Scientist: The target is the bacterial copper chaperone CopZ: MAKQVFGVKGMHCSACVMTLEGLEDELAGVRSLKVSLHKQRAEIDYDENKISEDEIRRAFEREGYGLIRT

The starting binder is a nanobody: QLQLVESGGGLVQAGGSMRLSCAASGTIDNYIHGWHRQAPGKQRELVARIGFKGPHYDDSVKGRFTISRDNTKNTVYLQMNSLKVEDTAVYYCAARLPRYDEALGRRPDYWGQGTQVTVSS

Predicted structure:
């Protein structure tokens, strides 16, 4: 299991937060996905044997958001 | 297509409790649901959401609010305890399909019209 905090680009409203947190239910291997609009960050717990950081980033990009290592 | 109607808002004293309901016009068992709120002069914020792996809460309400879902009644609830004046806002129920719909080019989402919650000191 990995737990990481990322920066998020393009996030401007509560609907953005709900969309991104909803990826938790789509992405097998993601245990928890918490997004802060105020901090412009995502805290993601995932099983690196099931899903990679790059796969998570691509999912964010598909929704129109950038995921950035800090 | 899916219609959401919030109810249960009103006036409550600080320290009190209130339960909001979000009645859906159809089955809700494959949606992600959220409660958002907007205080006067502030940006709308996600307060709680519930998907298939359980609920998540904004830090400002954690331990005080509980989101739940009753798929047999097509209703999502927000139980609000230990209410503070800062919780005063219009509360909106939202629903979103968890999967990208390639025909639409987006994920469908649906919003209620809101219910006012006013917490007096």
């Amino acid at each position: 299991m990995a737990k990481q905090v990322f920066g998020v680009k393009g996030m401007h409203c509560s609907a953005c937060v709900m969309t991104l947190e909803g990826l938790e239910d789509e992405l097998a291997g993601v245990r928890s996905l918490k997004v802060s609009l105020h901090k412009q960050r995502a805290e993601i717990d995932y099983d690196e044997n099931k899903i990679s950081e790059d796969e998570i980033r691509r999912a964010f990009e598909r929704e129109g958001y950038g995921l950035i290592r800090t | 297509q899916l219609q959401l109607v919030e109810s249960g808002g009103g006036l409550v004293q600080a320290g009190g409790s209130m339960r909001l309901s979000c009645a859906a016009s159809g089955t809700i068992d494959n949606y992600i649901h959220g409660w958002h709120r907007q205080a006067p002069g502030k940006q709308r914020e996600l307060v709680a959401r519930i998907g298939f792996k359980g609920p998540h809460y904004d830090d400002s309400v954690k331990g005080r609010f509980t989101i739940s879902r009753d798929n047999t009644k097509n209703t999502v609830y927000l139980q609000m305890n230990s209410l503070k004046v800062e919780d005063t806002a219009v509360y909106y129920c939202a629903a979103r399909l968890p999967r990208y719909d390639e025909a639409l080019g987006r994920r469908p989402d649906y919003w209620g019209q809101g219910t006012q919650v006013t917490v007096s000191s």

Where do they meet?

Colleague: Every structure and binding effect here is a computed prediction, not a measurement. Numbering runs sequentially along each chain, without an antibody scheme. The site is mostly helical, with an uncharged patch at CopZ Ser14, Ala15, Met18 and Thr19 beside the acidic Glu21, Glu24, Asp25 and Glu26. The binder's framework and CDR3 surround target Met18, CDR2 meets Glu21, Glu24 and Asp25, and CDR3 also reaches Glu26 and Glu63.

Scientist: True or false: relative to the start, F52W+R96D would favor binding.

Colleague: False; it is predicted to disfavor binding. In CDR2, Phe52 lies against target Asp25 and hydrogen-bonds to it through the backbone, while CDR3's Arg96 hydrogen-bonds to target Thr19. The mutant has no reliable pose. An added acid may suit this acidic surface poorly, but neither change is isolated.

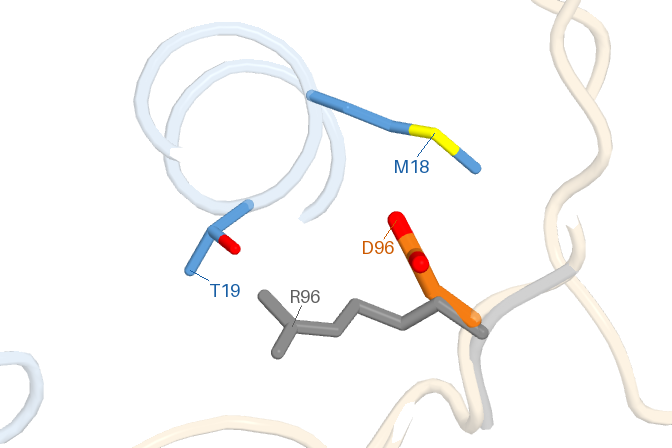
R96D on the earlier pose near target Met18 and Thr19, with the old side chain gray, the new one orange and target residues blue. The close-ups each come from a single predicted structure, whose polar contacts are dashed; the description keeps to bonds found in a majority of the models.

Scientist: Will R96T+R99I let the binder engage CopZ more strongly?

Colleague: No, less strongly, by the prediction. CDR3 gives up two arginines, one contacting target Thr19 and one grazing Glu26. Losing positive charge could matter, though the mutant cannot be placed well enough to tell.

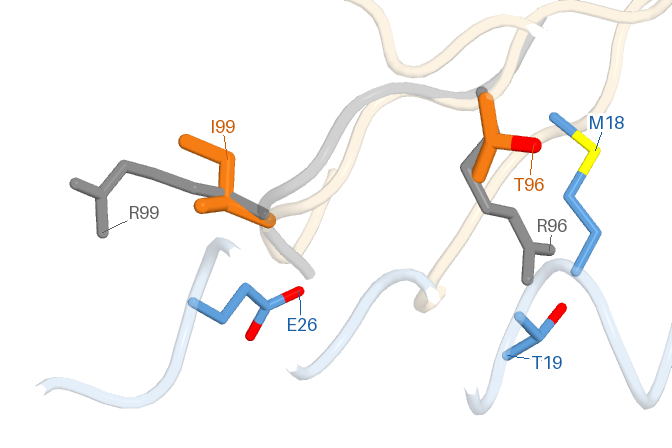
R96T+R99I on the earlier pose, with target Met18, Thr19 and Glu26.

Scientist: Predict the consequence of H33M for target engagement.

Colleague: Probably no change. Histidine and methionine at this CDR1 position both only brush target Met18, so the starting design stays.

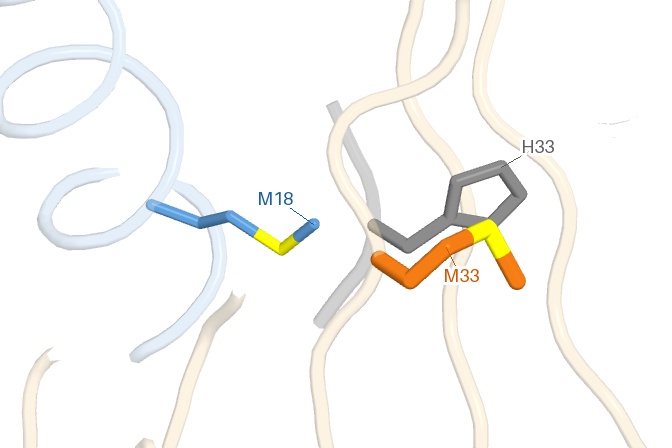
H33M beside target Met18.

Scientist: Characterise the effect of G51R+R96Y on binding.

Colleague: Unfavorable: predicted binding suffers. CDR2's Gly51, just within reach of target Asp25, gains a long side chain, and a ring replaces the arginine at target Thr19. Either could crowd the interface, but there is no dependable pose to show it.

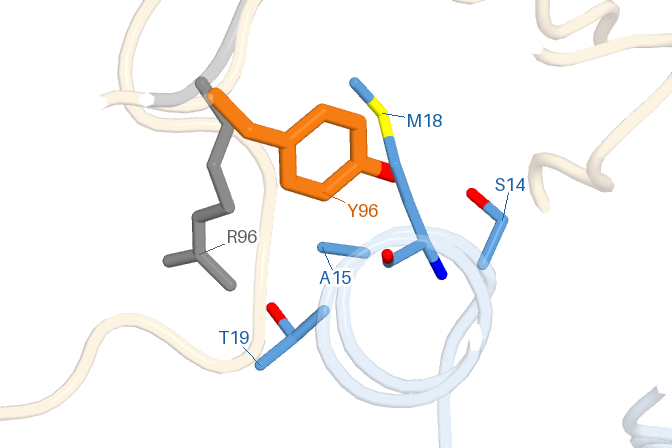
R96Y on the earlier pose, with target Ser14, Ala15, Met18 and Thr19.

Scientist: True or false: H56R would favor binding.

Colleague: True, as modelled. His56 in CDR2 touches and hydrogen-bonds to target Glu24, whereas arginine forms a salt bridge with it. A full positive charge probably suits that carboxylate better. This becomes the best design so far.

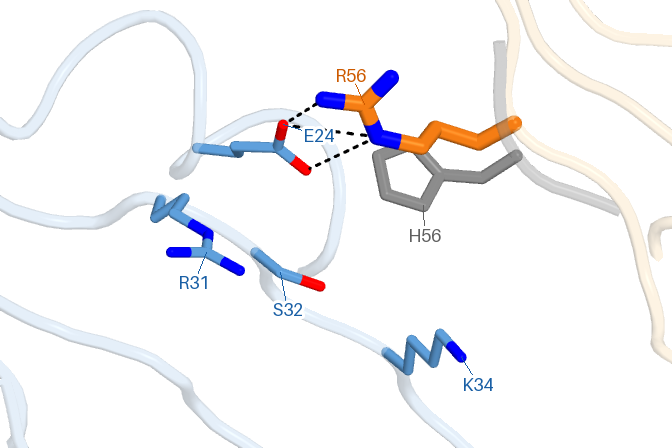
H56R with target Glu24, Arg31, Ser32 and Lys34.

Scientist: Will R56K+R96Q make that design engage more strongly?

Colleague: No, weaker engagement is expected. The binder's Lys56 bridges to target Glu21 as well as Glu24, and Gln96 hydrogen-bonds to target Glu26 where arginine rested on Thr19. Meanwhile binder Arg49 trades its bridge with target Glu24 for one with Glu26. The rearranged network seems a poorer fit.

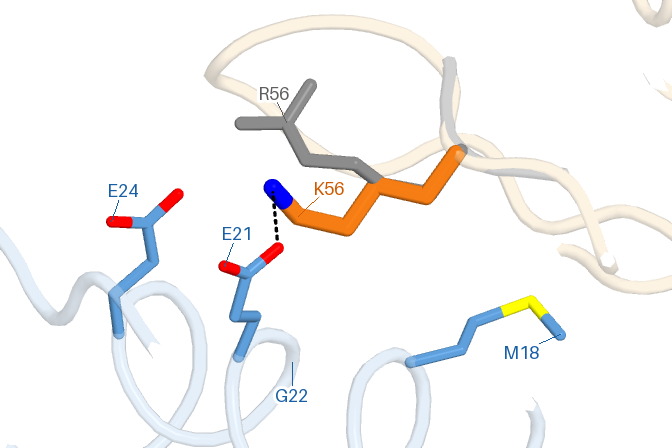
R56K with the old binder laid onto the new pose, near target Met18, Glu21, Gly22 and Glu24.

Scientist: What consequence do you predict for G51E+R96H?

Colleague: Probably much weaker engagement. An acid arrives beside target Asp25, and the arginine resting on target Thr19 is replaced. No trustworthy pose emerges, and this pair alone cannot apportion the loss.

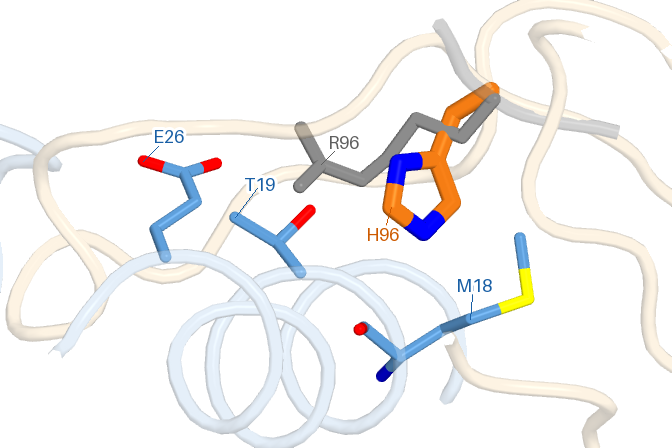
R96H on the earlier pose, with target Met18, Thr19 and Glu26.

Scientist: How would you characterise G51E alone?

Colleague: Very unfavorable: predicted binding falls sharply, again without a settled pose. This change is therefore enough by itself. Glutamate plausibly brings both bulk and repulsion where glycine sat close to target Asp25.

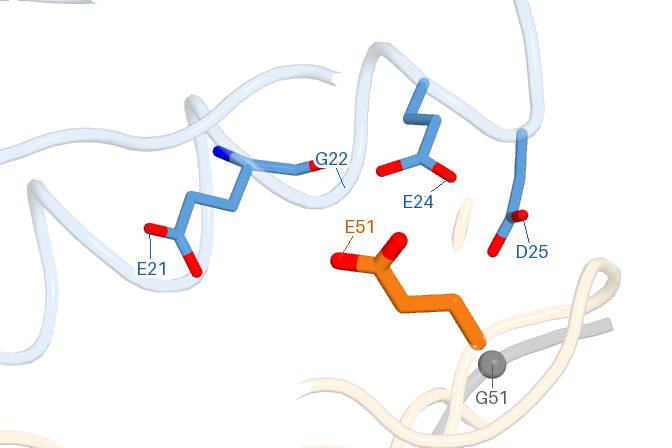
G51E on the earlier pose, with target Glu21, Gly22, Glu24 and Asp25.

Scientist: True or false: G34F would favor binding.

Colleague: False; computed binding weakens. Gly34 in CDR1 skims target Met18, but phenylalanine finds no lasting contact, and the binder shifts. Its Arg49 and Arg56 move against target Met18, Arg49 loses its bridge to target Glu24, and Lys53 loses its backbone hydrogen bond to target Asp25. The ring apparently disturbs how CDR2 sits.

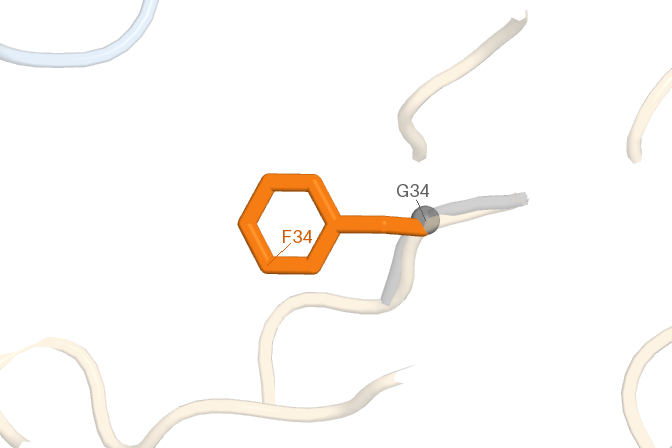
G34F with the old binder laid onto the new pose.

Scientist: Will R49Y+A94V strengthen engagement?

Colleague: No, it is predicted to be far weaker. Arg49 in CDR2 bridges target Glu21 and Glu24 and hydrogen-bonds to the backbones of Glu21 and Leu33, while CDR3's Ala94 sits against target Met18. Tyrosine cannot make salt bridges, and valine may crowd the methionine. With the mutant's placement uncertain, either could be responsible.

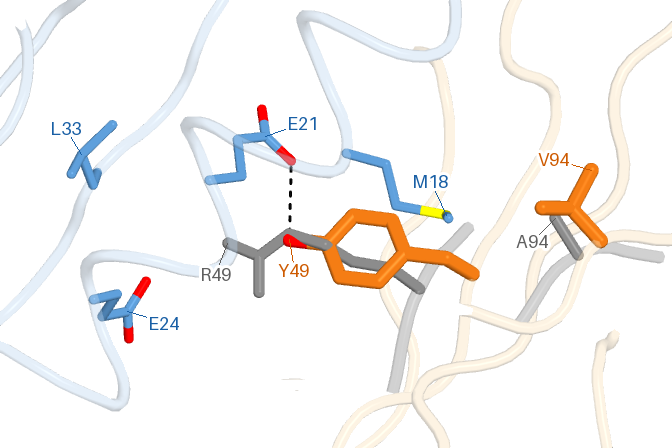
R49Y+A94V with target Met18, Glu21, Glu24 and Leu33.

Scientist: Predict the consequence of P98L.

Colleague: Probably much stronger engagement. Pro98 in CDR3 hardly reaches target Glu26, whereas leucine rests against Asp25. Binder Arg96 also settles onto target Met18 and Gly22, although binder Phe52 stops leaning on target Asp25. Leucine's reach, or a backbone freed from proline, may seat the loop more closely. The best design so far now carries H56R+P98L.

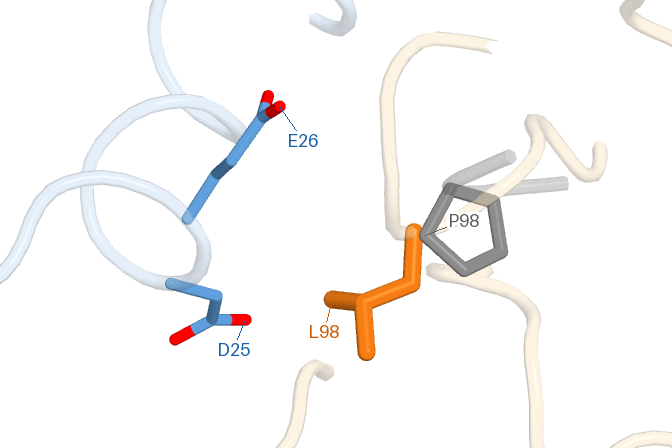
P98L with target Asp25 and Glu26.

Scientist: Characterise R56K on that background.

Colleague: Unfavorable: modelled binding suffers. Lysine keeps the salt bridge to target Glu24 and gains a hydrogen bond to the backbone of target Leu33, while binder Arg49 loses its own bond there. Charge alone seems insufficient, and arginine's broad, flat tip may fit this network better.

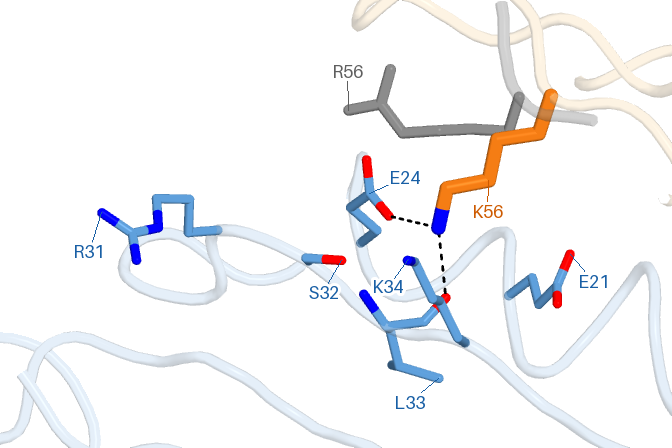
R56K with target Glu21, Glu24 and Leu33.

Scientist: True or false: going back with R56H would favor binding.

Colleague: False; it is predicted to disfavor binding greatly. The salt bridge to target Glu24 becomes a hydrogen bond again. Binder Arg96 also leaves target Met18 and Gly22, gaining a hydrogen bond to Thr19. The order at binder position 56 is thus arginine, lysine, then histidine.

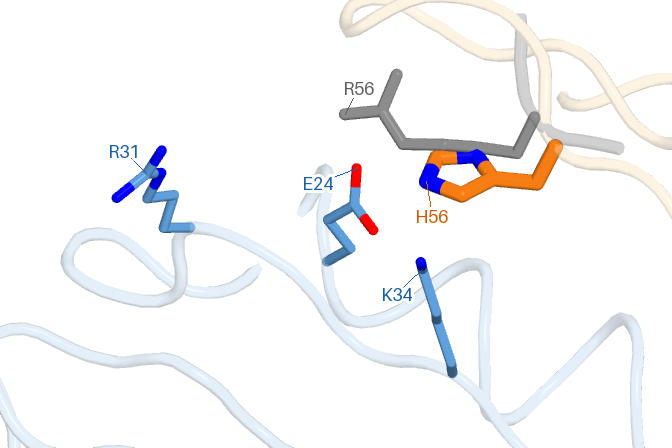
R56H with target Glu24, Arg31 and Lys34.

Scientist: Will R107Y let the binder engage more strongly?

Colleague: No, far less strongly in the prediction. Arg107 in CDR3 forms salt bridges with target Glu26 and Glu63. Tyrosine touches both and hydrogen-bonds to Glu26, but offers no charge. Binder Arg96 picks up target Glu63 while leaving Met18 and Gly22, and binder Tyr100 comes off target Arg62. The arginine at 107 may therefore help position the whole loop.

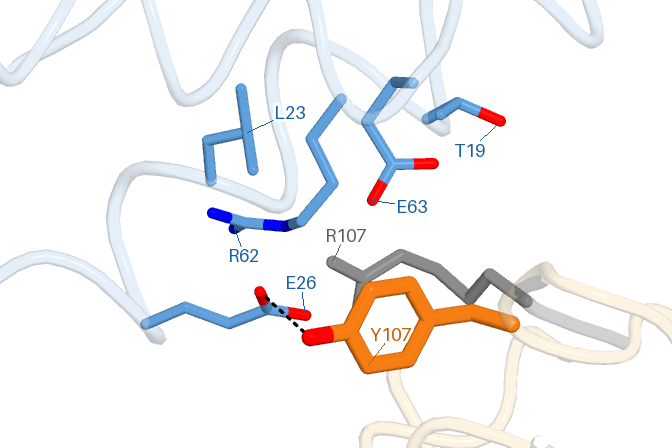
R107Y with target Glu26, Arg62 and Glu63.

Scientist: What should G51T do to engagement?

Colleague: Probably weaken it greatly. Threonine hydrogen-bonds to target Glu24 and presses on Asp25, which glycine only grazed. However, the bond to target Leu33's backbone passes from binder Arg49 to Arg56. The new contacts may come at the cost of CDR2's fit.

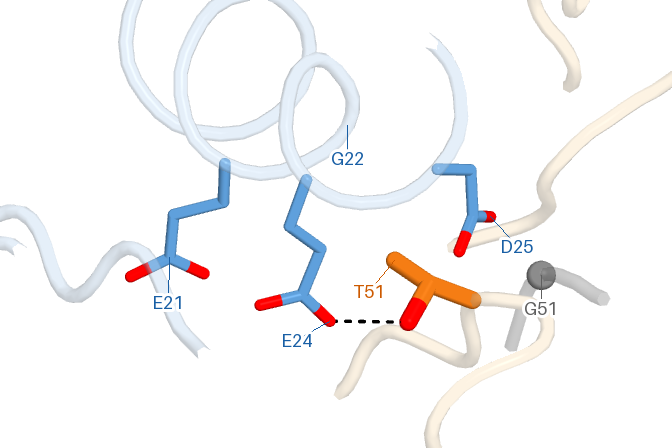
G51T with target Glu21, Gly22, Glu24 and Asp25.

Scientist: Characterise R96Y by itself.

Colleague: Strongly unfavorable for predicted binding. Binder Arg96 lies along target Met18, Thr19 and Gly22 and hydrogen-bonds to Thr19's backbone. With tyrosine there is no convincing pose, perhaps because a rigid ring cannot follow the helix as a flexible chain does.

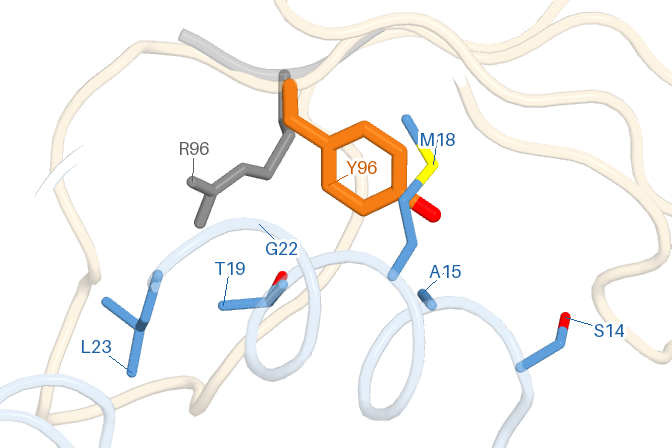
R96Y on the earlier pose, with target Met18, Thr19 and Gly22.

Scientist: True or false: G51N would favor binding.

Colleague: False; binding is expected to weaken. Asparagine turns glycine's faint contact with target Asp25 into packing and a hydrogen bond. Yet binder Ile32 slips from target Gly22 and Asp25 to Met18, and binder Arg49 no longer lies against target Glu21. Together with the other substitutions here, this suggests there is little room for a side chain.

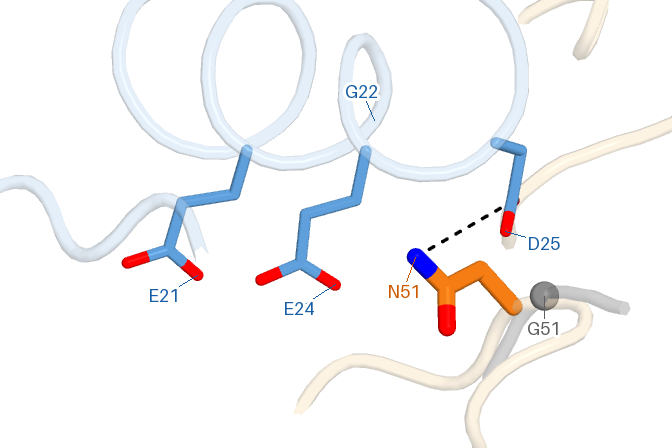
G51N with target Glu21, Gly22, Glu24 and Asp25.

Scientist: Will I32W give stronger engagement?

Colleague: No, the computed engagement is much weaker. Tryptophan at this CDR1 position covers target Gly22 and Asp25 as isoleucine does, and adds a hydrogen bond to Asp25. But binder Arg96 loses target Met18 and Gly22, and binder Arg49 loses target Leu33's backbone. The large ring may wedge the surfaces apart.

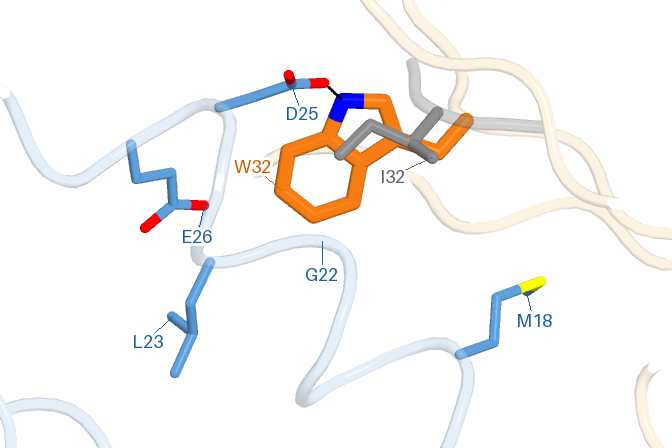
I32W with target Met18, Gly22 and Asp25.

Scientist: Predict the consequence of R96L+D109F.

Colleague: Probably much stronger engagement, and both changes are kept. In CDR3, Leu96 retains contact with target Met18 and Thr19, giving up Gly22 and the backbone hydrogen bond. Binder Asp109 scarcely reached target Ala15, whereas phenylalanine covers Ala15 and Met18. Binder Arg107 also closes onto target Glu63, while binder Leu46 leaves target Val17. A hydrophobic cluster around the methionine could explain the gain, but neither change can be credited alone.

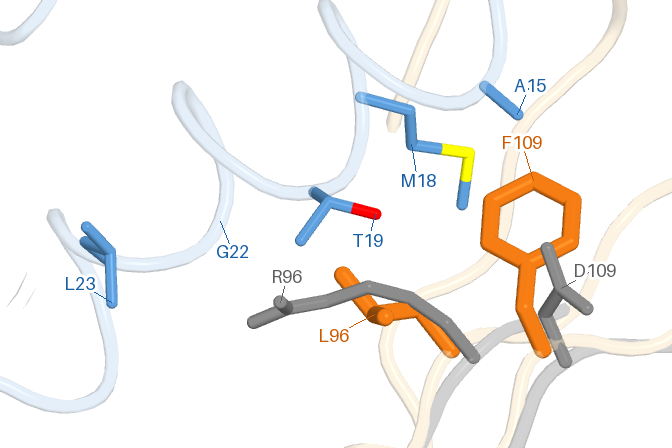
R96L+D109F with target Ala15, Met18, Thr19 and Gly22.

Scientist: Which design is best overall?

Colleague: The one carrying H56R+R96L+P98L+D109F, predicted to bind far better than the start: QLQLVESGGGLVQAGGSMRLSCAASGTIDNYIHGWHRQAPGKQRELVARIGFKGPRYDDSVKGRFTISRDNTKNTVYLQMNSLKVEDTAVYYCAALLLRYDEALGRRPFYWGQGTQVTVSS

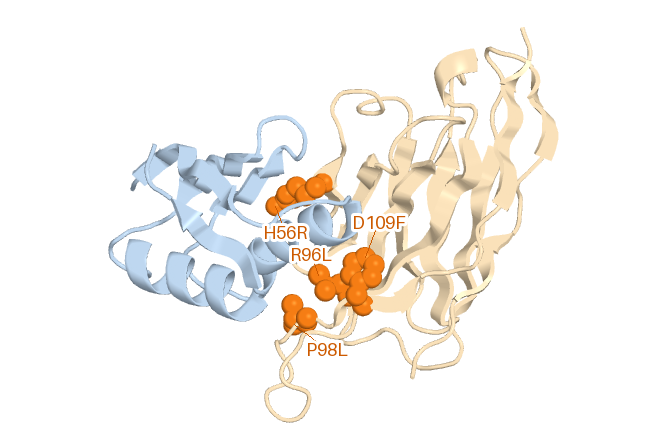
The final complex, with CopZ pale blue, the binder pale orange and side chains that differ from the start as orange spheres.

Scientist: So what does CopZ want from a binder?

Colleague: The predictions favor arginines facing its acids: binder Arg49 at target Glu21 and Glu24, Arg56 at Glu24, and Arg107 at Glu26 and Glu63. Over target Ala15, Met18 and Thr19 they favor nonpolar cover, supplied by binder Leu96 and Phe109 together, alongside Leu46, Ala94 and Trp111. Near target Gly22 and Asp25, they prefer the binder's aliphatic Ile32 and Leu98. Hydrogen bonds from binder His36, Gln43, Phe52, Lys53 and Tyr100 complete the modelled interface, though their individual worth is untested.

They also favor keeping glycine at binder positions 34 and 51, above all avoiding glutamate or threonine at 51, and keeping large rings away from 32, 96 and 107. An extra hydrogen bond is a poor trade in these predictions when neighboring contacts are displaced.